# Nanobody design against a Rap1a/Tai family immunity protein

The target was a Rap1a/Tai family immunity protein from Mesorhizobium sp. AR07, possibly a single domain of it.

Target sequence: MKRNLIGPAALLMSALFAHQANAADAIENVQSLLGACKAGYGTFGNGYCLGYVGGFADAMVDNELAAKQAGLGRLGVICVSDPSPTYGAYVQAFVNWAQAHPANWQESKSNGVLEGLSQTWPCP

Starting nanobody, numbered sequentially along the chain: QVQLVESGGGLVQAGGSLRLSCAASGFTFSGFSMAWYRQAPGKEREWVAAIDYNGDKTKYADSVKGRFTISRDNAKNTVYLQMNSLKPEDTAVYYCYVGISGGYWGQGTQVTVSA

Here is the predicted structure of the unmutated complex.
């Protein structure tokens, strides 16, 4: 007779394991990325922000360079000077844009980085 | 992790039309310019068309101007090549391209235009 000991507690344990998402999964929109970028030096959030925003900017610059090297002219999203801006400058451009645009805080983090950087370093 | 998958190629008579699609994944598609290239047997890969990140600027090789139209749908992570008034000279493998980290290519889709 005794077999059905799998009850609500077993379902809760399964739900608890499902809640073990890493902190990167929680940073999905402009508001959460802004919070990460403003977190203190040495925090996971600050490191995530530098890597995400800096890596995004590097890819956008590579994309513009590839278009130029293929003879296609300027088709890039951002047009930076030489030398390229620092990761700190890219992060500050996103932060400035996000703080000025609270109406956009629910938009994806990638849209926010795209807007912030492209408005700071527009292409002609 | 970047993937580009072309589709829509096939056999078509001269004067006909085809629409190629390129489904993109593994990067933020809406942040990057995209291009189409083609390679005919025994020839070097040549650029065909390019489109900027939001679709505002397009460019075409002289051999396809007026016949081909590049477009994109950023909600679907897809770039398109509408090919009209096809000629036997358009016979090639068509490749989707994004210029990130030295470049990523799709597997290509064959277009064959019979006389």
């Amino acid at each position: 007779m005794k077999r059905n000991l799998i009850g609500p507690a077993a379902l809760l344990m399964s739900a608890l394991f499902a809640h073990q998402a890493n902190a990167a999964d929680a940073i999905e929109n402009v508001q959460s990325l802004l919070g990460a970028c403003k977190a203190g030096y040495g925090t996971f959030g600050n490191g995530y922000c530098l890597g995400y925003v800096g890596g995004f900017a590097d890819a956008m610059v590579d994309n513009e360079l590839a278009a130029k090297q293929a003879g296609l002219g300027r088709l890039g999203v951002i047009c930076v000077s030489d030398p390229s801006p620092t990761y700190g400058a890219y992060v500050q451009a996103f932060v400035n844009w996000a703080q000025a645009h609270p109406a956009n805080w629910q938009e994806s983090k990638s849209n926010g980085v795209l807007e912030g950087l492209s408005q700071t370093w527009p292409c002609p | 992790q970047v993937q580009l998958v072309e589709s829509g190629g096939g056999l078509v008579q001269a004067g006909g039309s085809l629409r190629l699609s390129c489904a993109a994944s593994g990067f933020t598609f809406s942040g990057f310019s995209m291009a189409w290239y083609r390679q005919a047997p025994g020839k070097e890969r040549e650029w065909v068309a390019a489109i900027d990140y939001n679709g505002d600027k397009t460019k075409y090789a002289d051999s396809v101007k007026g016949r081909f139209t590049i477009s994109r749908d950023n909600a679907k992570n897809t770039v398109y090549l509408q090919m009209n008034s096809l000629k036997p000279e358009d016979t090639a493998v068509y490749y989707c391209y994004v210029g990130i980290s030295g470049g990523y290519w799709g597997q290509g889709t064959q277009v064959t235009v019979s006389a």

All structures and mutation effects were computed, and none was measured experimentally.

## Step 1

Mutating the nanobody's Lys59 to Arg in CDR2 and Tyr97 to His in CDR3 was predicted to be very harmful. Lys59 had rested against the target's Leu72 and Leu75, while Tyr97 only grazed its Ala66. The variant could not be placed reliably on the target, and the starting design remained the template.

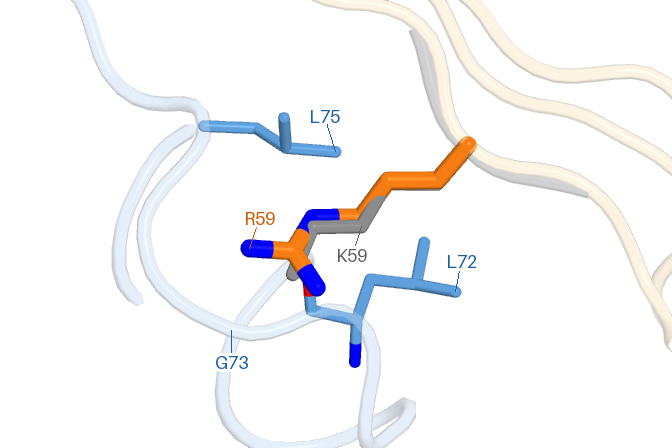
Lys59 to Arg overlaid on the earlier pose near target Leu72, Gly73 and Leu75, with the old side chain gray, the new one orange and target residues blue. Here and below, any dashes link polar atoms that lie close in one sampled model; the text goes by what most predictions agree on, which may be fewer bonds.

## Step 2

Ser30 to Lys and Ser33 to Tyr, both in CDR1, were together predicted to be helpful and entered the template. Ser30 had hardly reached the target's Leu114, whereas Lys30 lay against it and hydrogen-bonded to Asn111. Tyr33 gave up serine's hydrogen bond to the target's Leu75 backbone but kept its own backbone bond to Asn63, and its ring packed among Asn63, Ala66, Ala67, Leu72 and Leu75.

The nanobody's Tyr53 also gained a backbone bond to target Leu75 and contact with Gly76. Covering this largely nonpolar patch probably helped, though neither mutation was tested alone.

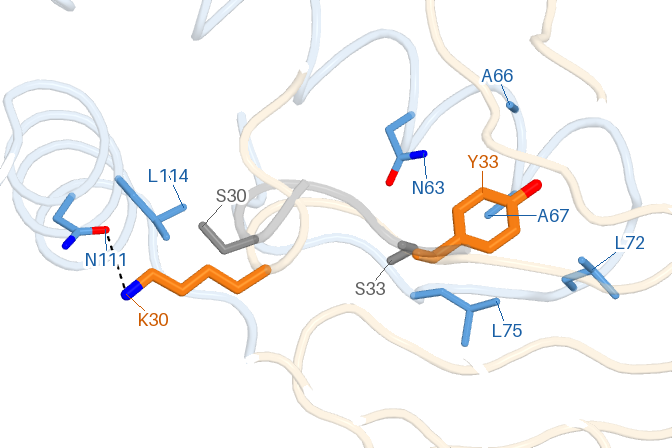
Ser33 to Tyr and Ser30 to Lys, with target Asn63, Ala66, Ala67, Leu72, Leu75, Asn111 and Leu114.

## Step 3

The CDR1 pair Thr28 to Phe and Tyr33 to Leu was predicted to be strongly harmful and was dropped. No dependable complex emerged. Thr28 had touched the target's Phe56 and Ser110, where a ring may have been too bulky. Alternatively, leucine may have covered too little of the patch beneath Tyr33.

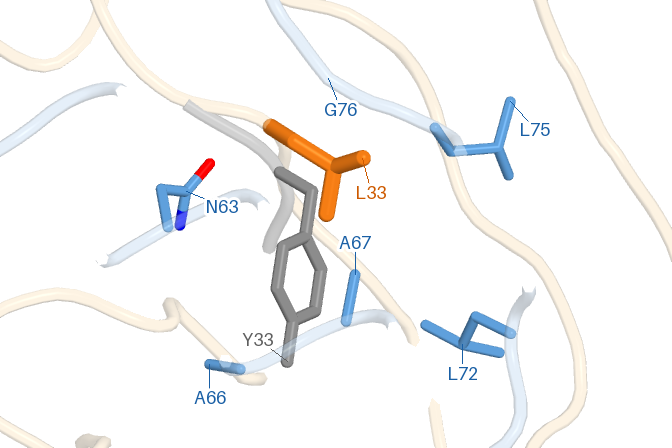
Tyr33 to Leu, with target Asn63, Ala66, Ala67, Leu72, Leu75 and Gly76.

## Step 4

Gly31 to Leu in CDR1, combined with Asp52 to Ser in CDR2, was predicted to be harmful, so the template stood. Leu31 packed against the target's Phe56, Met60 and Leu114, where glycine had made little contact, and Ser52 met Leu75 as aspartate had. However, the nanobody's Thr28 lost its hold on target Phe56 and Ser110, which may have outweighed the new packing.

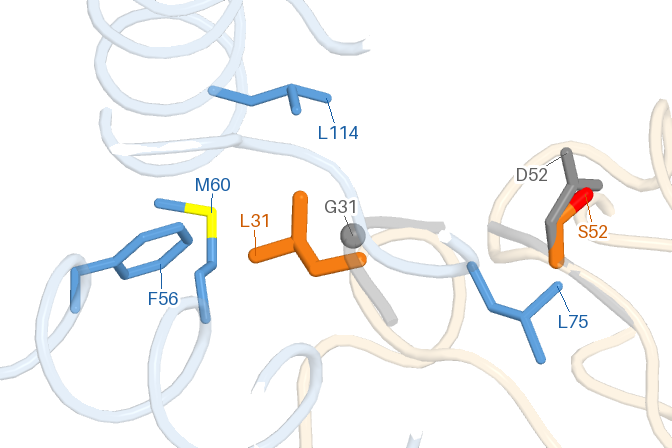
Gly31 to Leu and Asp52 to Ser, with target Phe56, Met60, Leu75 and Leu114.

## Step 5

Changing Thr28 to Ile and CDR2's Tyr53 to Ser had a harmful predicted effect and was not kept. Ile28 added the target's Tyr52 to threonine's contacts, and the nanobody's Lys30 gained hydrogen bonds to target Ser108 and Ser110. But Ser53 only skimmed the target loop, losing tyrosine's packing on Gly76 and Val77 and its backbone bond to Leu75. That loosened grip was the likelier cause.

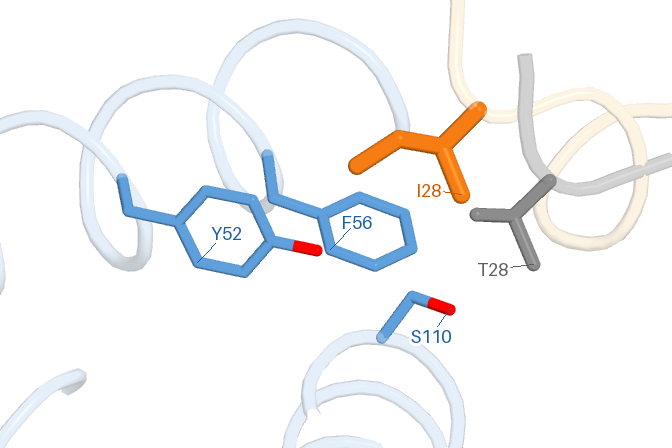
Thr28 to Ile, with target Tyr52, Phe56 and Ser110.

## Step 6

Gly31 to Phe, with Lys57 to Arg in CDR2, was predicted to be severely harmful and was discarded. Gly31 had sat loosely by the target's Met60, Asn63, Val77 and Leu114, and Lys57 had brushed Arg74 and Leu75. A rigid ring may have overfilled the gap at 31, but without a credible pose the cause stayed open.

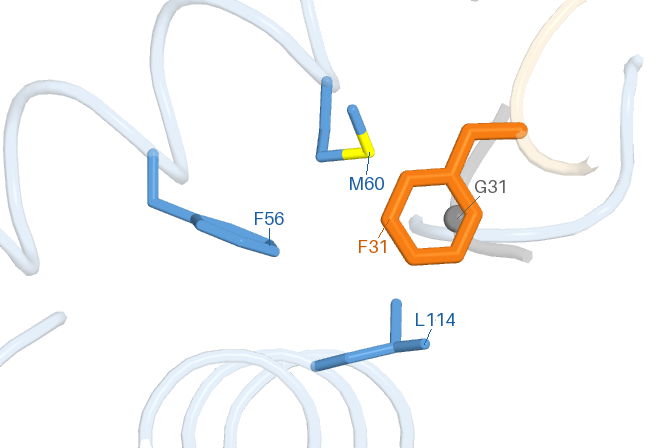
Gly31 to Phe, with target Phe56, Met60 and Leu114.

## Step 7

Substituting Thr28 to Tyr and CDR3's Ile100 to Lys was predicted to do great harm, leaving the template unchanged. The complex could not be modelled with confidence. As in step 3, a ring had replaced the small threonine beside the target's Phe56 and Ser110. Lysine also put a charge where Ile100 had lightly touched the target's nonpolar Ala59, so either mutation could have been responsible.

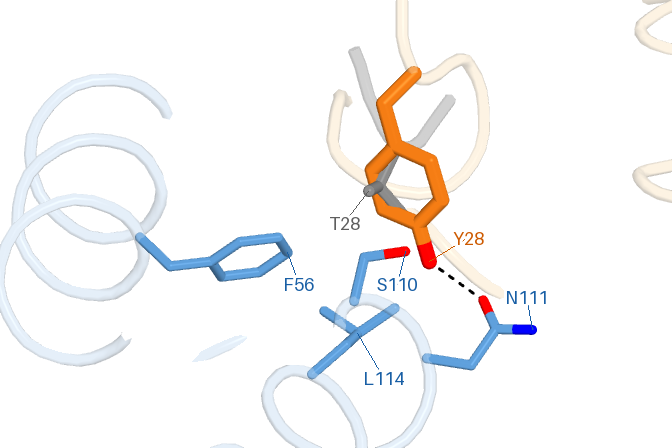
Thr28 to Tyr, with target Phe56, Ser110, Asn111 and Leu114.

## Step 8

Phe32 to Val in CDR1 and Gly99 to Asp in CDR3 were predicted to be helpful as a pair, and both were carried forward. Val32 kept phenylalanine's contacts with the target's Met60 and Asn63 but let go of Phe56 and Ala59. Asp99 retained a backbone hydrogen bond to target Asn63, lost glycine's bond to that residue's backbone, and added packing on Ala66.

Elsewhere, the nanobody's Ser101 gained a hydrogen bond to target Asp62, while Thr28 left target Ser110. The smaller residue at 32 may have let CDR3 settle closer to the helix.

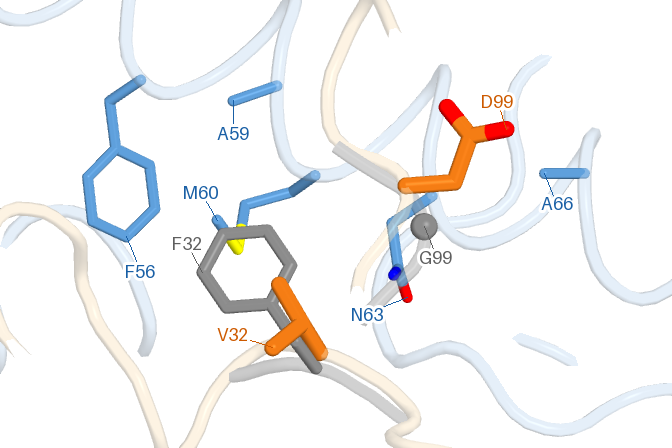
Phe32 to Val and Gly99 to Asp, with target Phe56, Ala59, Met60, Asn63 and Ala66.

## Step 9

Val32 to Gln together with Tyr33 to Val was predicted to be highly harmful and was rejected. No trustworthy pose resulted. Glutamine brought a polar amide to a site touching the target's Met60, and valine was probably too short to span Asn63 to Leu75 as tyrosine had.

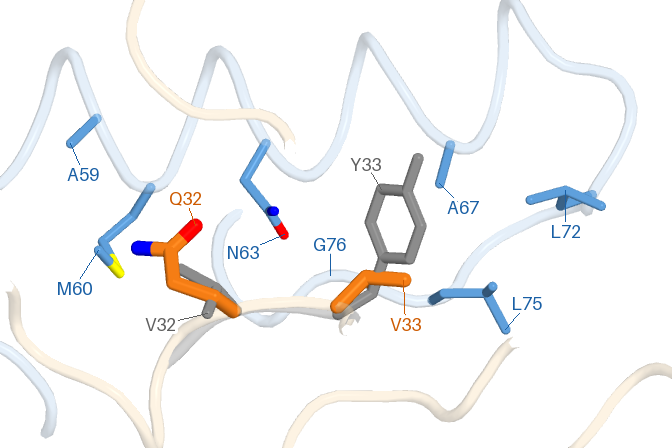
Tyr33 to Val and Val32 to Gln overlaid on the earlier pose, with target Ala59, Met60, Asn63, Ala67, Leu72, Leu75 and Gly76.

## Step 10

For Thr28 to Ile with Tyr33 to Arg, the prediction was very harmful, and the template stayed. The binding mode became uncertain. Ile28 had been accommodated beside the target's Phe56 in step 5, so suspicion fell on arginine, whose charge would suit the alanines and leucines around Tyr33 poorly.

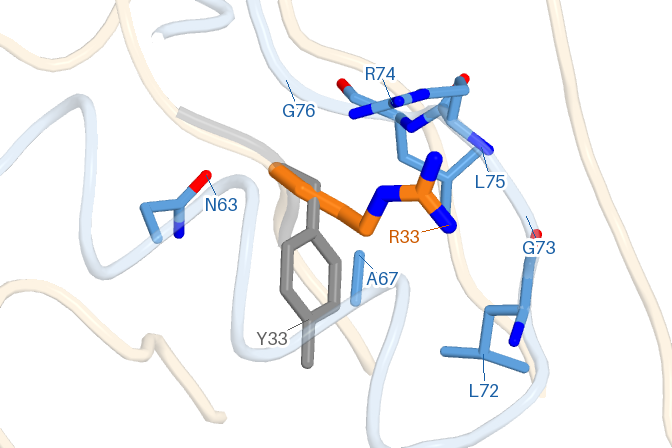
Tyr33 to Arg overlaid on the earlier pose, with target Asn63, Ala67 and Leu72 through Gly76.

## Step 11

The CDR3 mutations Asp99 to Met and Ser101 to Lys were predicted to be strongly harmful and were set aside. Asp99 had engaged the target's Asn63 and Ala66, and Ser101 its Asp62. Lysine might in principle have paired with that aspartate, but no convincing complex formed, perhaps because the longer side chains crowded the helix.

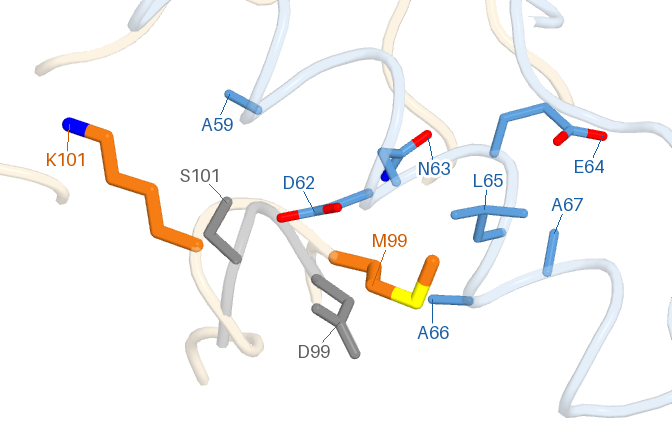
Asp99 to Met and Ser101 to Lys overlaid on the earlier pose, with target Ala59 and Asp62 through Ala67.

## Step 12

Tyr33 to Leu, now with Ala50 to Phe in CDR2, was predicted to be severely harmful and was not adopted. Ala50 had just reached the target's Leu72 and Leu75, and a ring there evidently could not compensate for removing tyrosine's. As with the earlier nonaromatic replacements of Tyr33, no reliable pose remained.

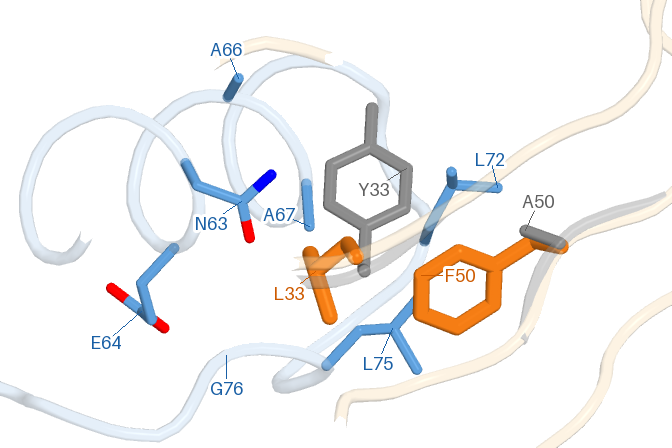
Tyr33 to Leu and Ala50 to Phe overlaid on the earlier pose, with target Asn63, Glu64, Ala66, Ala67, Leu72, Leu75 and Gly76.

## Step 13

Tyr53 to Lys plus Ser101 to His was predicted to be very harmful, and the template was retained. The variant found no well-defined position on the target. It lacked both the ring that lay on the target's Gly76 and Val77 and the serine that bonded to Asp62. The result agreed with step 5 in suggesting that the ring mattered.

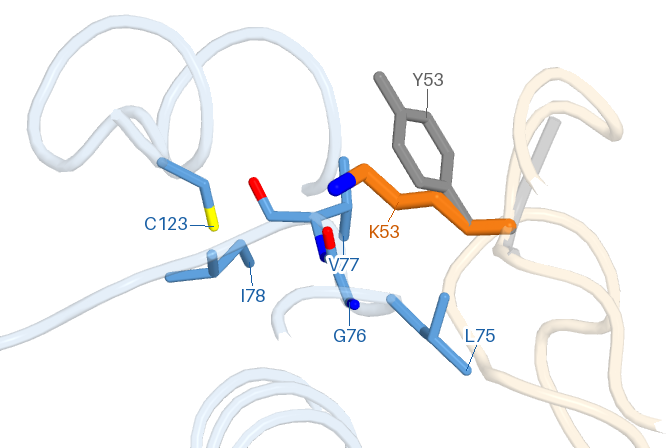
Tyr53 to Lys overlaid on the earlier pose, with target Leu75, Gly76, Val77, Ile78 and Cys123.

## Step 14

On its own, Gly31 to Arg was predicted to be highly harmful and was dropped. It left no confidently modelled complex. Glycine had faced the target's Met60, Val77 and Leu114, a hydrophobic hollow probably ill suited to a long, charged side chain.

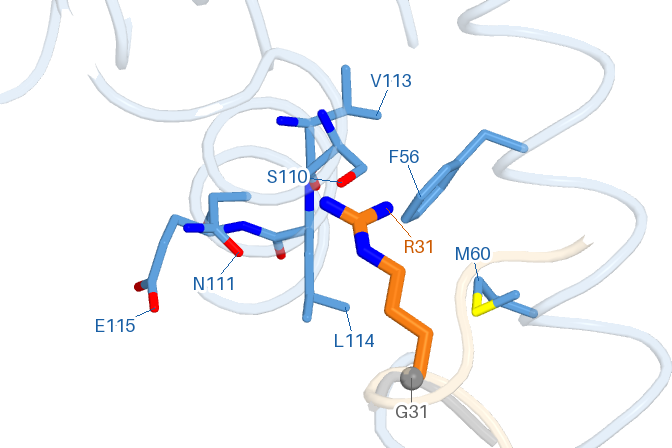
Gly31 to Arg overlaid on the earlier pose, with target Phe56, Met60, Ser110, Asn111, Val113, Leu114 and Glu115.

## Step 15

The single mutation Gly31 to Ile was predicted to be helpful and joined the template. Where glycine had left a gap, isoleucine packed against the target's Phe56, Met60 and Val77. The nanobody's Lys30 gained a hydrogen bond to target Ser110, and Lys57 gained one to the target's Pro124 backbone.

These gains apparently outweighed the contacts lost by Val32, Lys57 and Ile100 with target Met60, Leu75 and Ala59, respectively. A compact, branched hydrophobe seemed to fit this hollow. Leucine had not reached Val77, although its result was confounded by a second mutation.

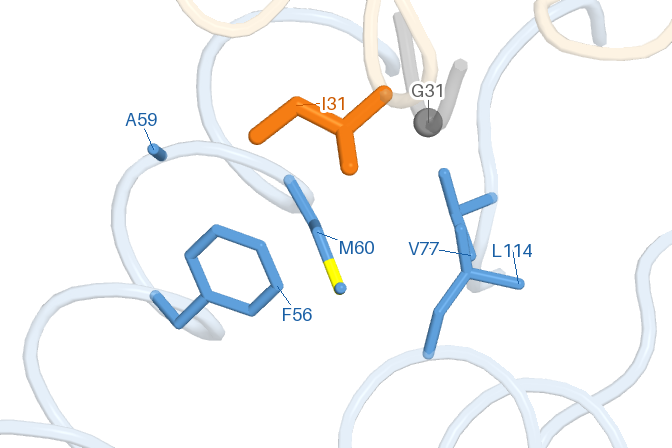
Gly31 to Ile, with target Phe56, Ala59, Met60, Val77 and Leu114.

## Step 16

Combining Tyr33 to Trp with Asp99 to Lys was predicted to be harmful, and neither was kept. Trp33 covered the same target residues as tyrosine and added a hydrogen bond to the Asn63 backbone. Lys99 preserved aspartate's contacts with target Asn63 and Ala66. The contacts did not explain the decline, although reversing the charge near the target's Asp62 gave no evident benefit.

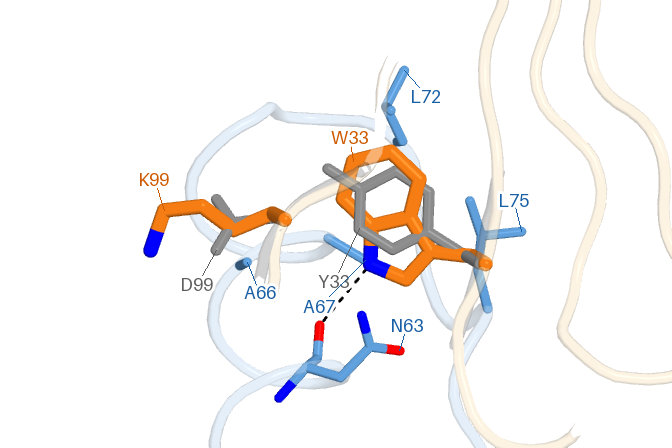
Tyr33 to Trp and Asp99 to Lys, with target Asn63, Ala66, Ala67, Leu72 and Leu75.

## Step 17

Asp99 to Thr alone was predicted to be very harmful, so aspartate stayed. The pose became unreliable, even though Asp99 had bonded to the target's Asn63 through its backbone and otherwise just packed on Ala66. Aspartate may have supported the shape of CDR3 in a way those contacts did not reveal.

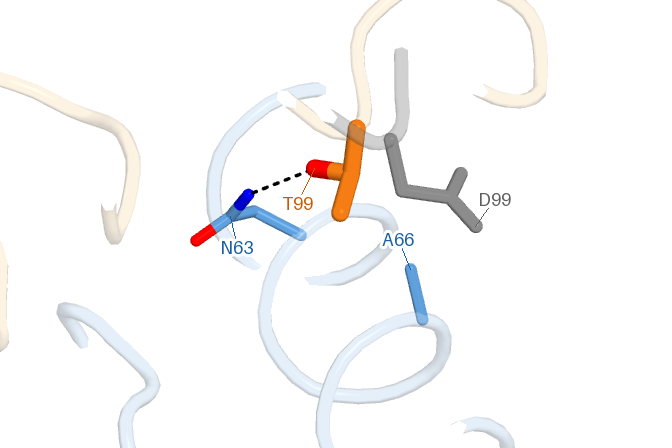
Asp99 to Thr, with target Asn63 and Ala66.

## Step 18

Asp52 to Leu with Asp99 to His was predicted to be strongly harmful and was rejected. Leu52 still packed on the target's Leu75, while His99 kept aspartate's contacts and added a hydrogen bond to Asp62. The nanobody's Ser101 and Lys59 also gained contacts, with target Asp62 and Leu75 respectively.

However, Ile31 lost target Val77, and Tyr53 and Lys57 lost their bonds to the target backbone at Leu75 and Pro124. Gains on the helix seemed to come at the expense of the loops.

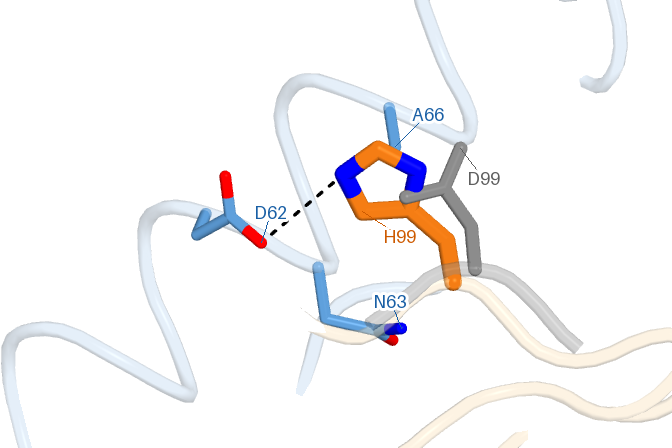
Asp99 to His, with target Asp62, Asn63 and Ala66.

## The final design and what the target favors

The best design was the template from step 15, carrying Ser30 to Lys, Gly31 to Ile, Phe32 to Val, Ser33 to Tyr and Gly99 to Asp. Its predicted binding was far better than the starting design's, with a confidently modelled interface.

Final nanobody: QVQLVESGGGLVQAGGSLRLSCAASGFTFKIVYMAWYRQAPGKEREWVAAIDYNGDKTKYADSVKGRFTISRDNAKNTVYLQMNSLKPEDTAVYYCYVDISGGYWGQGTQVTVSA

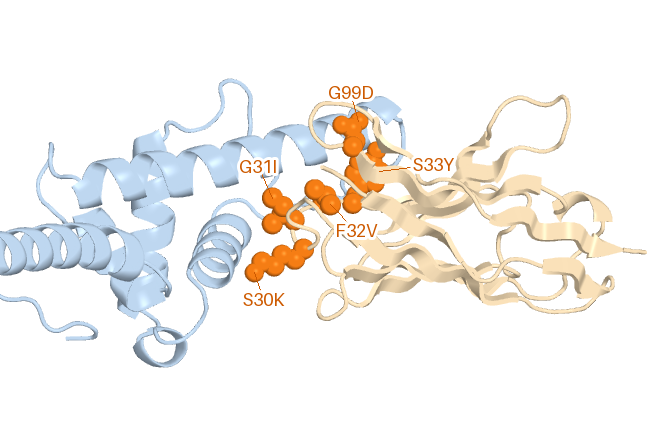
The whole final complex, with the target pale blue, the nanobody pale orange and side chains differing from the start as orange spheres.

The predictions favored a binder that held both the target's Phe56 to Ala67 helical stretch and its Leu72 to Val77 loop. In CDR1, that meant tyrosine at 33 to bridge them and a compact hydrophobe, isoleucine, at 31 against target Phe56, Met60 and Val77. Alongside these sat a small valine at 32, and lysine at 30 bonding to target Ser110 and Asn111.

On the loop, the favored arrangement had the nanobody's Tyr53 lying over Gly76 and Val77, Trp47 and Lys59 covering Leu72, and Lys57 bonding to the backbone of target Arg74 and Pro124. Aspartate was preferred at 99, whose backbone joined that of position 33 in bonding to target Asn63.

The predictions argued most directly against arginine at 31 and threonine at 99. On evidence from paired mutations, they also disfavored rings at 28 or 31, nonaromatic replacements for Tyr33 or Tyr53, and extra contacts that came with a weaker hold on the target's loop.